# A nanobody against a bacterial diamine N-acetyltransferase

We began with a nanobody that lay across its target, a bacterial diamine N-acetyltransferase, with CDR3 making most of the contact.

The starting nanobody: QVQLQESGGGLVQPGGSLRLSCAASGFTFSRSAMSWVRQAPGEGREWVSGIYGGSGNTDYADSVKGRFTIARDNVKNTLYLLMDSLKSDDTAVYYCAKAHPGGDFYFPYFFDSWGQGTQVTVSS

The target: MNVIFESENIVYVRPSFDLVLDYLEMVNDIDNVARFIGERSEPLTEQQEIDYIKDKMDNNATMFSMLEKGTNKFIGNIEFFNRVFEEAEWGIVITTSMQNKGYGTEALKRSVEYGFNELGLNRIYLGVYVNNPRAIHVYENCGFKEYERDDVDVFMEITKGE

This is the structural model for those sequences.
Amino acid sequence: MNVIFESENIVYVRPSFDLVLDYLEMVNDIDNVARFIGERSEPLTEQQEIDYIKDKMDNNATMFSMLEKGTNKFIGNIEFFNRVFEEAEWGIVITTSMQNKGYGTEALKRSVEYGFNELGLNRIYLGVYVNNPRAIHVYENCGFKEYERDDVDVFMEITKGE
Amino acid sequence: QVQLQESGGGLVQPGGSLRLSCAASGFTFSRSAMSWVRQAPGEGREWVSGIYGGSGNTDYADSVKGRFTIARDNVKNTLYLLMDSLKSDDTAVYYCAKAHPGGDFYFPYFFDSWGQGTQVTVSS
Repeated sequence: MNVIFESENIVYVRPSFDLVLDYLEMVNDIDNVARFIGERSEPLTEQQEIDYIKDKMDNNATMFSMLEKGTNKFIGNIEFFNRVFEEAEWGIVITTSMQNKGYGTEALKRSVEYGFNELGLNRIYLGVYVNNPRAIHVYENCGFKEYERDDVDVFMEITKGE
Repeated sequence: QVQLQESGGGLVQPGGSLRLSCAASGFTFSRSAMSWVRQAPGEGREWVSGIYGGSGNTDYADSVKGRFTIARDNVKNTLYLLMDSLKSDDTAVYYCAKAHPGGDFYFPYFFDSWGQGTQVTVSS
């Protein structure tokens, strides 16, 4: 797999069919993963995961799989999406066994640098559930500021040069 | 609480047209990615079309491209599906669904809120 960029403990590669079972295991973990990306969603089948990854590859999505340096263990995926000019939305999902190891914070900081310096973005934004205060705190500590909220979602952003 | 209420379904002849509406409340509609998902009798749910909250970009399942148009009105908090050139295979209950705030991660497959659905029947 081709390494596109790195951070201290993580290599970032293009999505790959070699990782389909890792992706599927990650997103179908209802308790530790799926409830943060769609609690009421049905589990994906292997074919649905293959179709999803193929679509991302065919559309040249700005999506990266994260692998742990030294072990090549799958950590999770990040993506920049909804891009309009120099603004994009960002998202992350981390497989259960790799959570709570600092990888989320590391990936966030590196993604902001990559977005501003390599993608030419001047604004990166995201949404997160109100009931995920740990993630909100991580975003705040990395320089994100809330710009909107409702009873279920918080919307946060970081701007280049701020 | 999130509330989604679909309307506009009905019986149409093949080749006909319908417009579905989904009234939304309890969340920031303009920021949320929204989809139409359908379910034919005895079948699983099939994603039909989606529209992103931020960019407003739209996407469609291959089975409906060129025939269906998704649209949203952020003043009225209403999602629309304009269906043209309807076929018998389009017969289903159509649901309005809200995506999780992360938007694009598994957008066609994961939704955190659903409406009750509206029946569309295409028959001669």

Every structure and outcome here was computed, and none was measured. Numbering runs sequentially along each chain, without an antibody scheme.

In CDR3, Phe105 lay against target strands, while Tyr106, Tyr109 and Phe110 gathered around target Leu44 and the nearby helices. CDR1 met the target near Asp150 and Phe155, CDR2 reached target Asn82, and binder Lys98 formed a salt bridge with target Asp153. Each mutant was made from the best design so far, which I'll call the template.

## P101S

Binder Pro101 rested against target Gly127, Val128, Tyr129 and Asp153. With serine there, the mutant underperformed the template in silico. Serine hydrogen-bonded to target Asp153 and touched Phe155 but left the strand around Val128, and CDR2 lost its hold on target Asn82. The proline ring probably supplied a fit that the hydrogen bond could not replace.

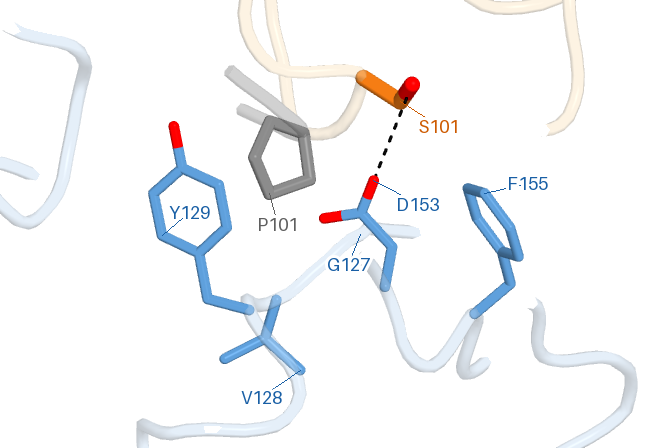
P101S, with the old side chain in gray, the new one in orange, and target Gly127, Val128, Tyr129, Asp153 and Phe155 in blue. Here and below, any dashes link polar atoms that lie close in one sampled model; the description keeps to bonds found in a majority of the models.

## T28Y

In CDR1, Thr28 touched target Phe155 and hydrogen-bonded to Asp150 through both backbone and side chain. The tyrosine mutant underperformed by a wide margin. It found a hydrogen bond to target Glu148 but lost the side-chain bond to Asp150, suggesting that a small polar residue suited this spot.

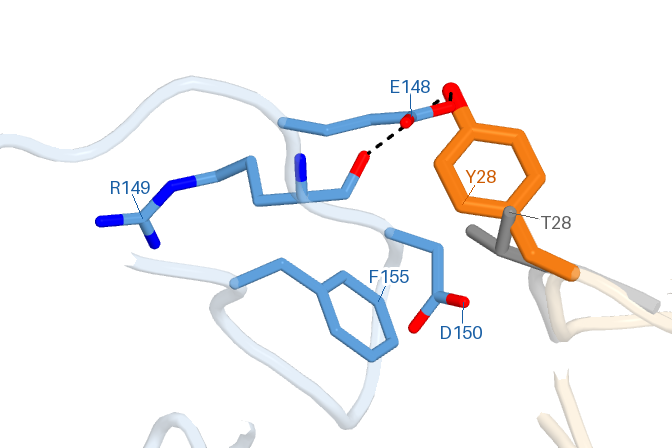
T28Y beside target Glu148, Asp150 and Phe155.

## Y106T

Binder Tyr106 sat among target Val27, Leu44, Glu49 and Tyr52, hydrogen-bonding to the last two. Threonine in its place underperformed. It made no lasting contact with the target, presumably because it was too short to reach.

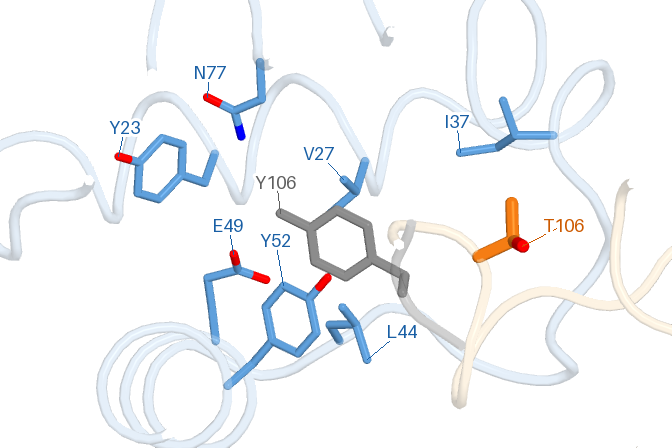
Y106T with target Val27, Leu44, Glu49 and Tyr52.

## F27Q

Binder Phe27 only grazed target Asp150 and Val152. Changing it to glutamine gave a mutant that underperformed in silico. Yet glutamine settled against target Asp150, and binder Ser32 gained a hydrogen bond to target Asp153. The contacts did not explain the result; perhaps the ring had supported CDR1's shape.

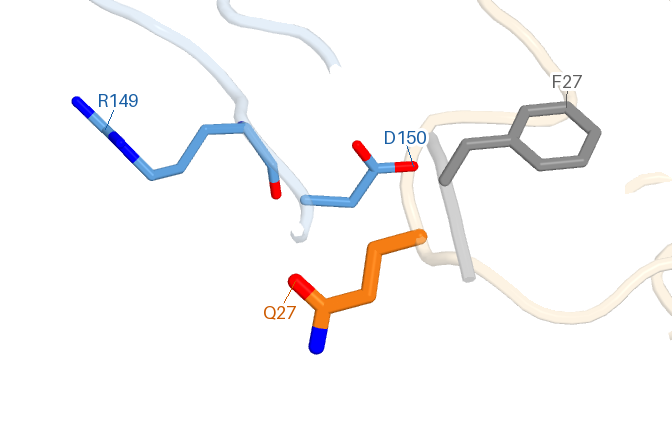
F27Q near target Arg149 and Asp150, with the old binder laid onto the new pose.

## Y52L+H100Y+F111L

Before these mutations, the binder's Tyr52 touched target Asn82, its His100 lay against target Ile37 and Tyr129, and its Phe111 brushed target Gly38. The combination underperformed the template. Binder Tyr100 added contact with target Gly38, but both leucines only skimmed the surface. A looser CDR2 may have been the cost, though no mutation could be singled out.

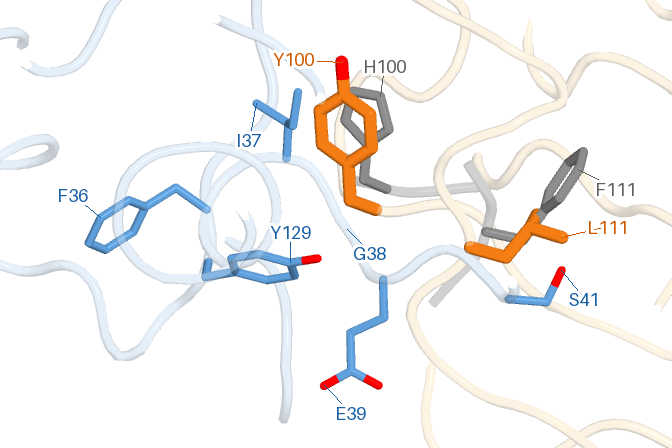
H100Y+F111L near target Ile37, Gly38, Glu39 and Tyr129.

## Y52R+G102F+Y106P

Here binder Tyr52 touched target Asn82, binder Gly102 lay just within reach of target Phe81, Glu89 and Gly127, and binder Tyr106 filled the patch around target Glu49. The mutant underperformed severely. It could not be placed reliably on the target, so there were no contacts to read. Added bulk and a proline may have disrupted CDR3.

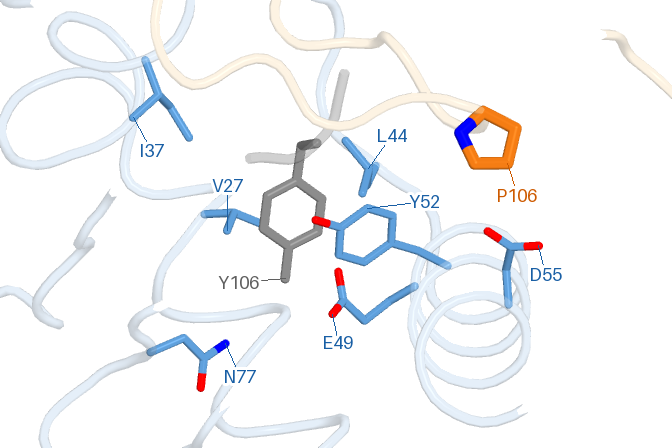
Y106P near target Val27, Leu44, Glu49 and Tyr52, with the mutant laid onto the template's pose.

## F110R

Binder Phe110 nestled among target Val27, Ile37, Gly38 and Leu44. Arginine there underperformed in silico. It hydrogen-bonded to the target backbone at Val27 and Gly38 but gave up Ile37 and Leu44, and it lay against the target's Arg40. This largely hydrophobic patch apparently preferred a ring to a charge.

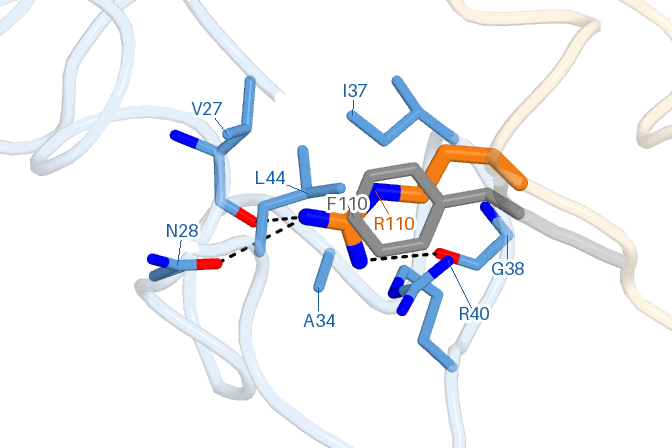
F110R among target Val27, Ile37, Gly38, Arg40 and Leu44.

## F105L

Binder Phe105 spanned the target from Asn77 to Glu79 and from Gly91 to Val93. The leucine mutant performed about as well as the template, which stayed in place. Leucine kept only the second stretch, so a smaller hydrophobic residue seemed sufficient.

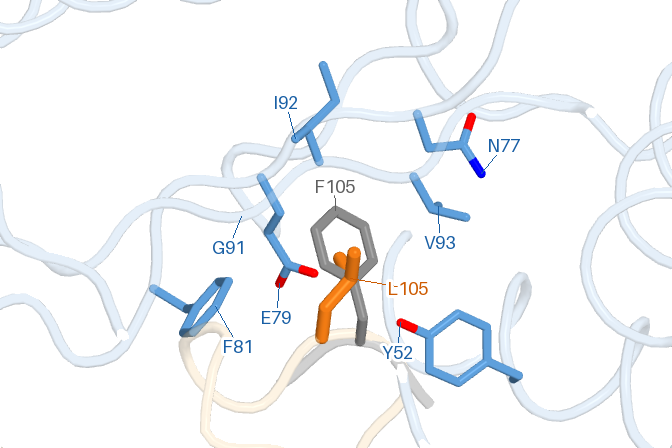
F105L with target Asn77, Glu79, Gly91, Ile92 and Val93.

## H100A

Binder His100 leaned on target Ile37 and Tyr129. Trimming it to alanine made little difference in silico, and the mutation was not kept. Alanine reached both partners, suggesting that the ring was dispensable in this template.

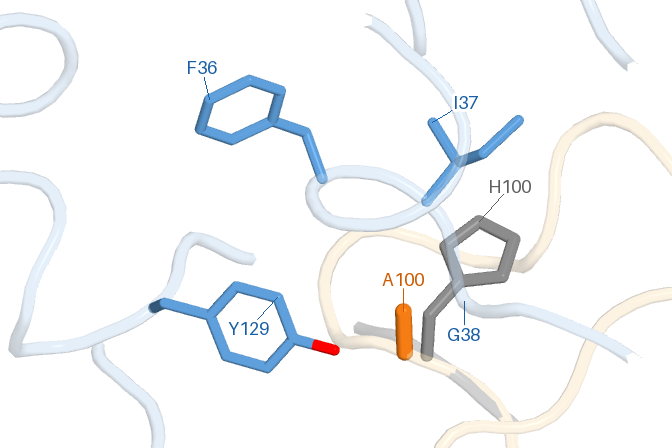
H100A beside target Ile37 and Tyr129.

## R31L

Binder Arg31 formed a salt bridge with target Glu148 and touched Phe155. The leucine mutant outperformed the starting design in silico and became the template. Leucine lay against target Tyr147, Glu148 and Phe155. Covering those aromatic residues was probably worth more than a salt bridge competing with water.

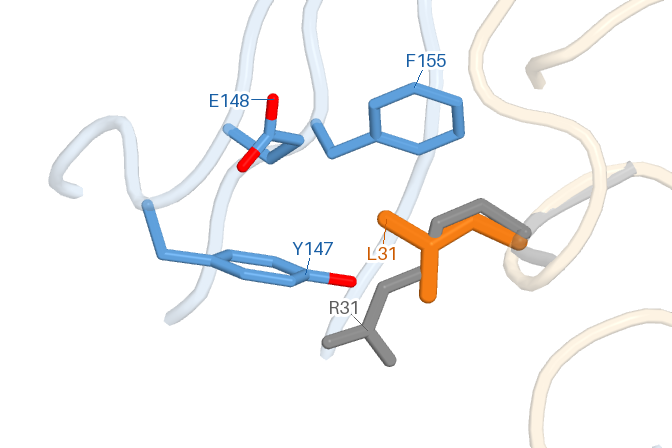
R31L against target Tyr147, Glu148 and Phe155.

## H100A+F107Y+F111M

Binder His100 now touched target Ile37, Gly38 and Tyr129, with a hydrogen bond to Ile37's backbone. Binder Phe107 had no stable partner, and binder Phe111 shared a backbone hydrogen bond with target Glu39. The mutant came out about level and was set aside. Its Tyr107 reached target Tyr52, but both hydrogen bonds disappeared, so gains and losses may have cancelled.

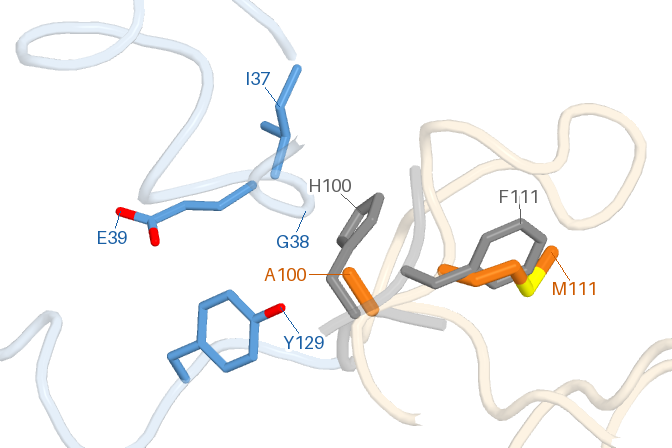
H100A+F111M with target Ile37, Gly38, Glu39 and Tyr129.

## Y109Q

Binder Tyr109 lay across target Leu44, Gln48 and Tyr52. With glutamine, the design underperformed. Of those partners only Leu44 remained, and neighboring CDR3 contacts shifted. The broad ring likely helped seat the loop.

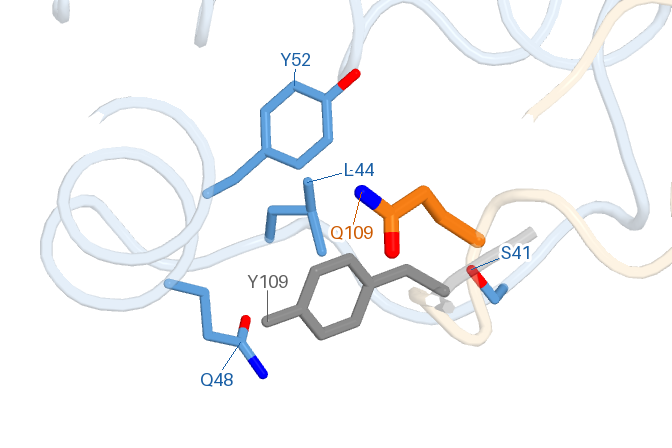
Y109Q facing target Leu44, Gln48 and Tyr52.

## S55T+N57L+G103R

These binder residues made only glancing contact: Ser55 with target Asn82 and Val84, Asn57 with target Asn82 and Arg83, and Gly103 with target Phe81 and Glu89. Together the mutations outperformed the template in silico, and all were carried forward. Binder Thr55 and Leu57 both covered target Asn82 and Val84, with the threonine hydrogen-bonding to Asn82, while binder Arg103 reached target Ile37 and Val93. Larger side chains plausibly filled empty space, but the credit belonged to the group.

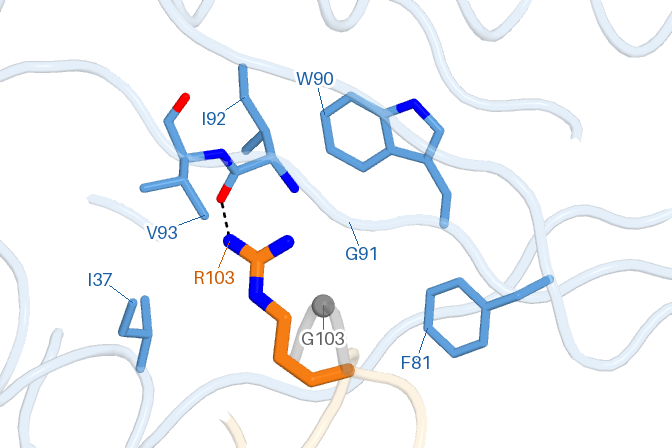
G103R among target Ile37, Phe81, Ile92 and Val93.

## D112S

Binder Asp112 touched and hydrogen-bonded to target Tyr129, close to the like charge of target Asp153. Serine roughly matched the template and was not adopted. It still touched the tyrosine, and relief from repulsion may have offset the lost hydrogen bond.

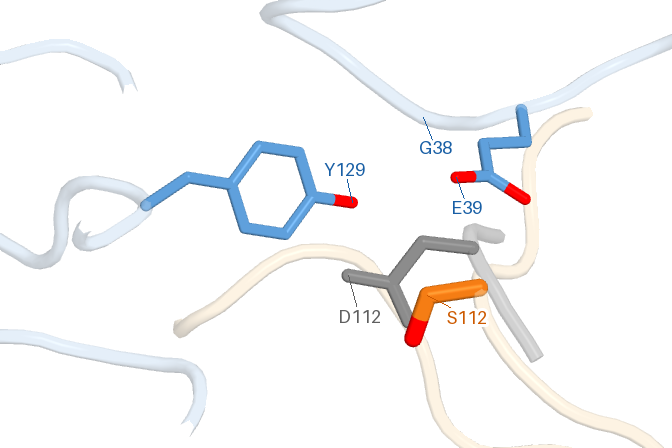
D112S near target Gly38, Glu39 and Tyr129.

## H100A

In this template, binder His100 still touched target Ile37 and Tyr129, and it hydrogen-bonded to the backbone of target Phe36. This time alanine outperformed histidine in silico and joined the template. It kept Ile37 and Tyr129 as partners, while binder Asp104 moved from target Phe81 to a hydrogen bond with target Tyr52. Since the same mutation had been neutral earlier, its benefit probably depended on intervening changes, perhaps the arrival of binder Arg103 nearby.

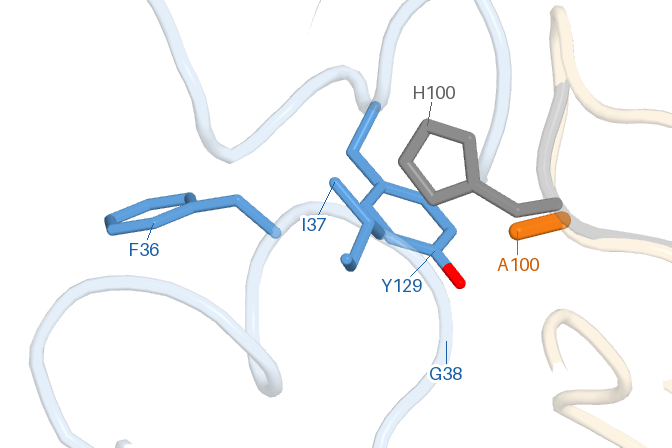
H100A with target Phe36, Ile37, Gly38 and Tyr129.

## T55I

Binder Thr55 sat against target Asn82 and Val84, hydrogen-bonding to the asparagine. The isoleucine mutant underperformed. Its side chain met target Val84 and Phe85 and abandoned Asn82, suggesting that the hydroxyl had mattered.

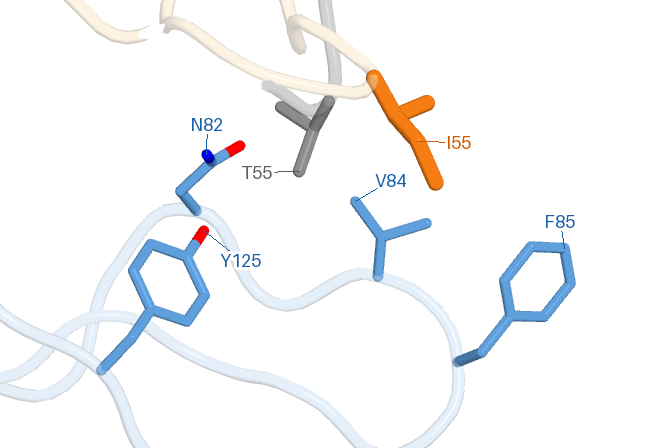
T55I beside target Asn82, Val84 and Phe85.

## L57N+A100G+R103G

Binder Leu57 covered target Asn82 and Val84, binder Ala100 touched target Ile37 and Tyr129, and binder Arg103 lay along target Ile37 while hydrogen-bonding to Ile92's backbone. This mutant underperformed heavily in silico. All the new residues made only faint contact, and binder Asp104 lost target Tyr52. Lost packing and a more flexible CDR3 were likely causes, though their shares could not be separated.

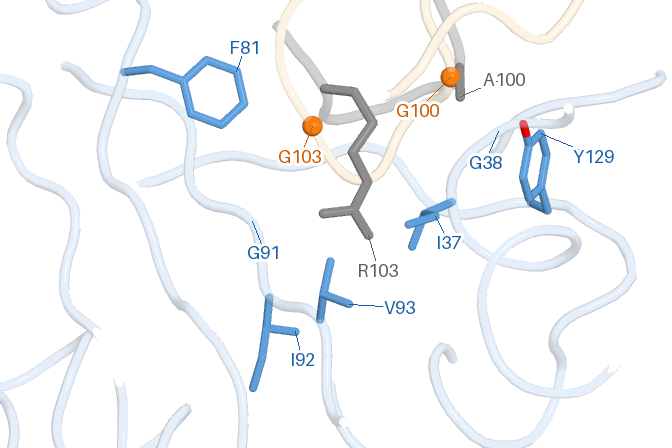
A100G+R103G near target Ile37, Phe81, Ile92 and Tyr129.

## R31L+S55T+N57L+H100A+G103R

The best design carried these mutations and far outperformed the start in silico, with a confidently predicted interface.

Its sequence: QVQLQESGGGLVQPGGSLRLSCAASGFTFSLSAMSWVRQAPGEGREWVSGIYGGTGLTDYADSVKGRFTIARDNVKNTLYLLMDSLKSDDTAVYYCAKAAPGRDFYFPYFFDSWGQGTQVTVSS

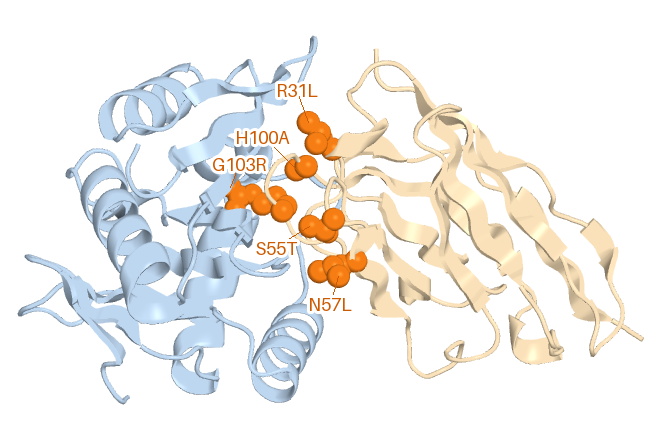
The whole final complex, with the target in pale blue, the binder in pale orange, and side chains that differ from the start as orange spheres.

CDR3 now sat differently. Binder Tyr109 held the patch of target Val27, Leu44, Glu49 and Tyr52, and binder Asp104 formed a salt bridge with target Lys56. Binder Phe105 and Tyr106 were no longer among the main contacts, so their early lessons may apply only to the starting arrangement.

So what did this target want? In CDR1, the predictions favored a small hydrogen-bonding residue at 28 facing target Asp150, phenylalanine at 27, and a hydrophobic residue at 31 against target Tyr147 and Phe155. In CDR2, they favored a hydroxyl at 55 for target Asn82. Leucine at binder 57 and arginine at 103 were supported only as part of a group.

In CDR3, they favored proline at 101, aromatic rings for the surface around target Ile37 and Leu44, and alanine at 100 once the other mutations were present. Binder Lys98 kept its salt bridge but was never varied. The predictions argued against bulk at binder 28, against polar or charged replacements for the rings at 106, 109 and 110, and against stripping back 57, 100 and 103 together.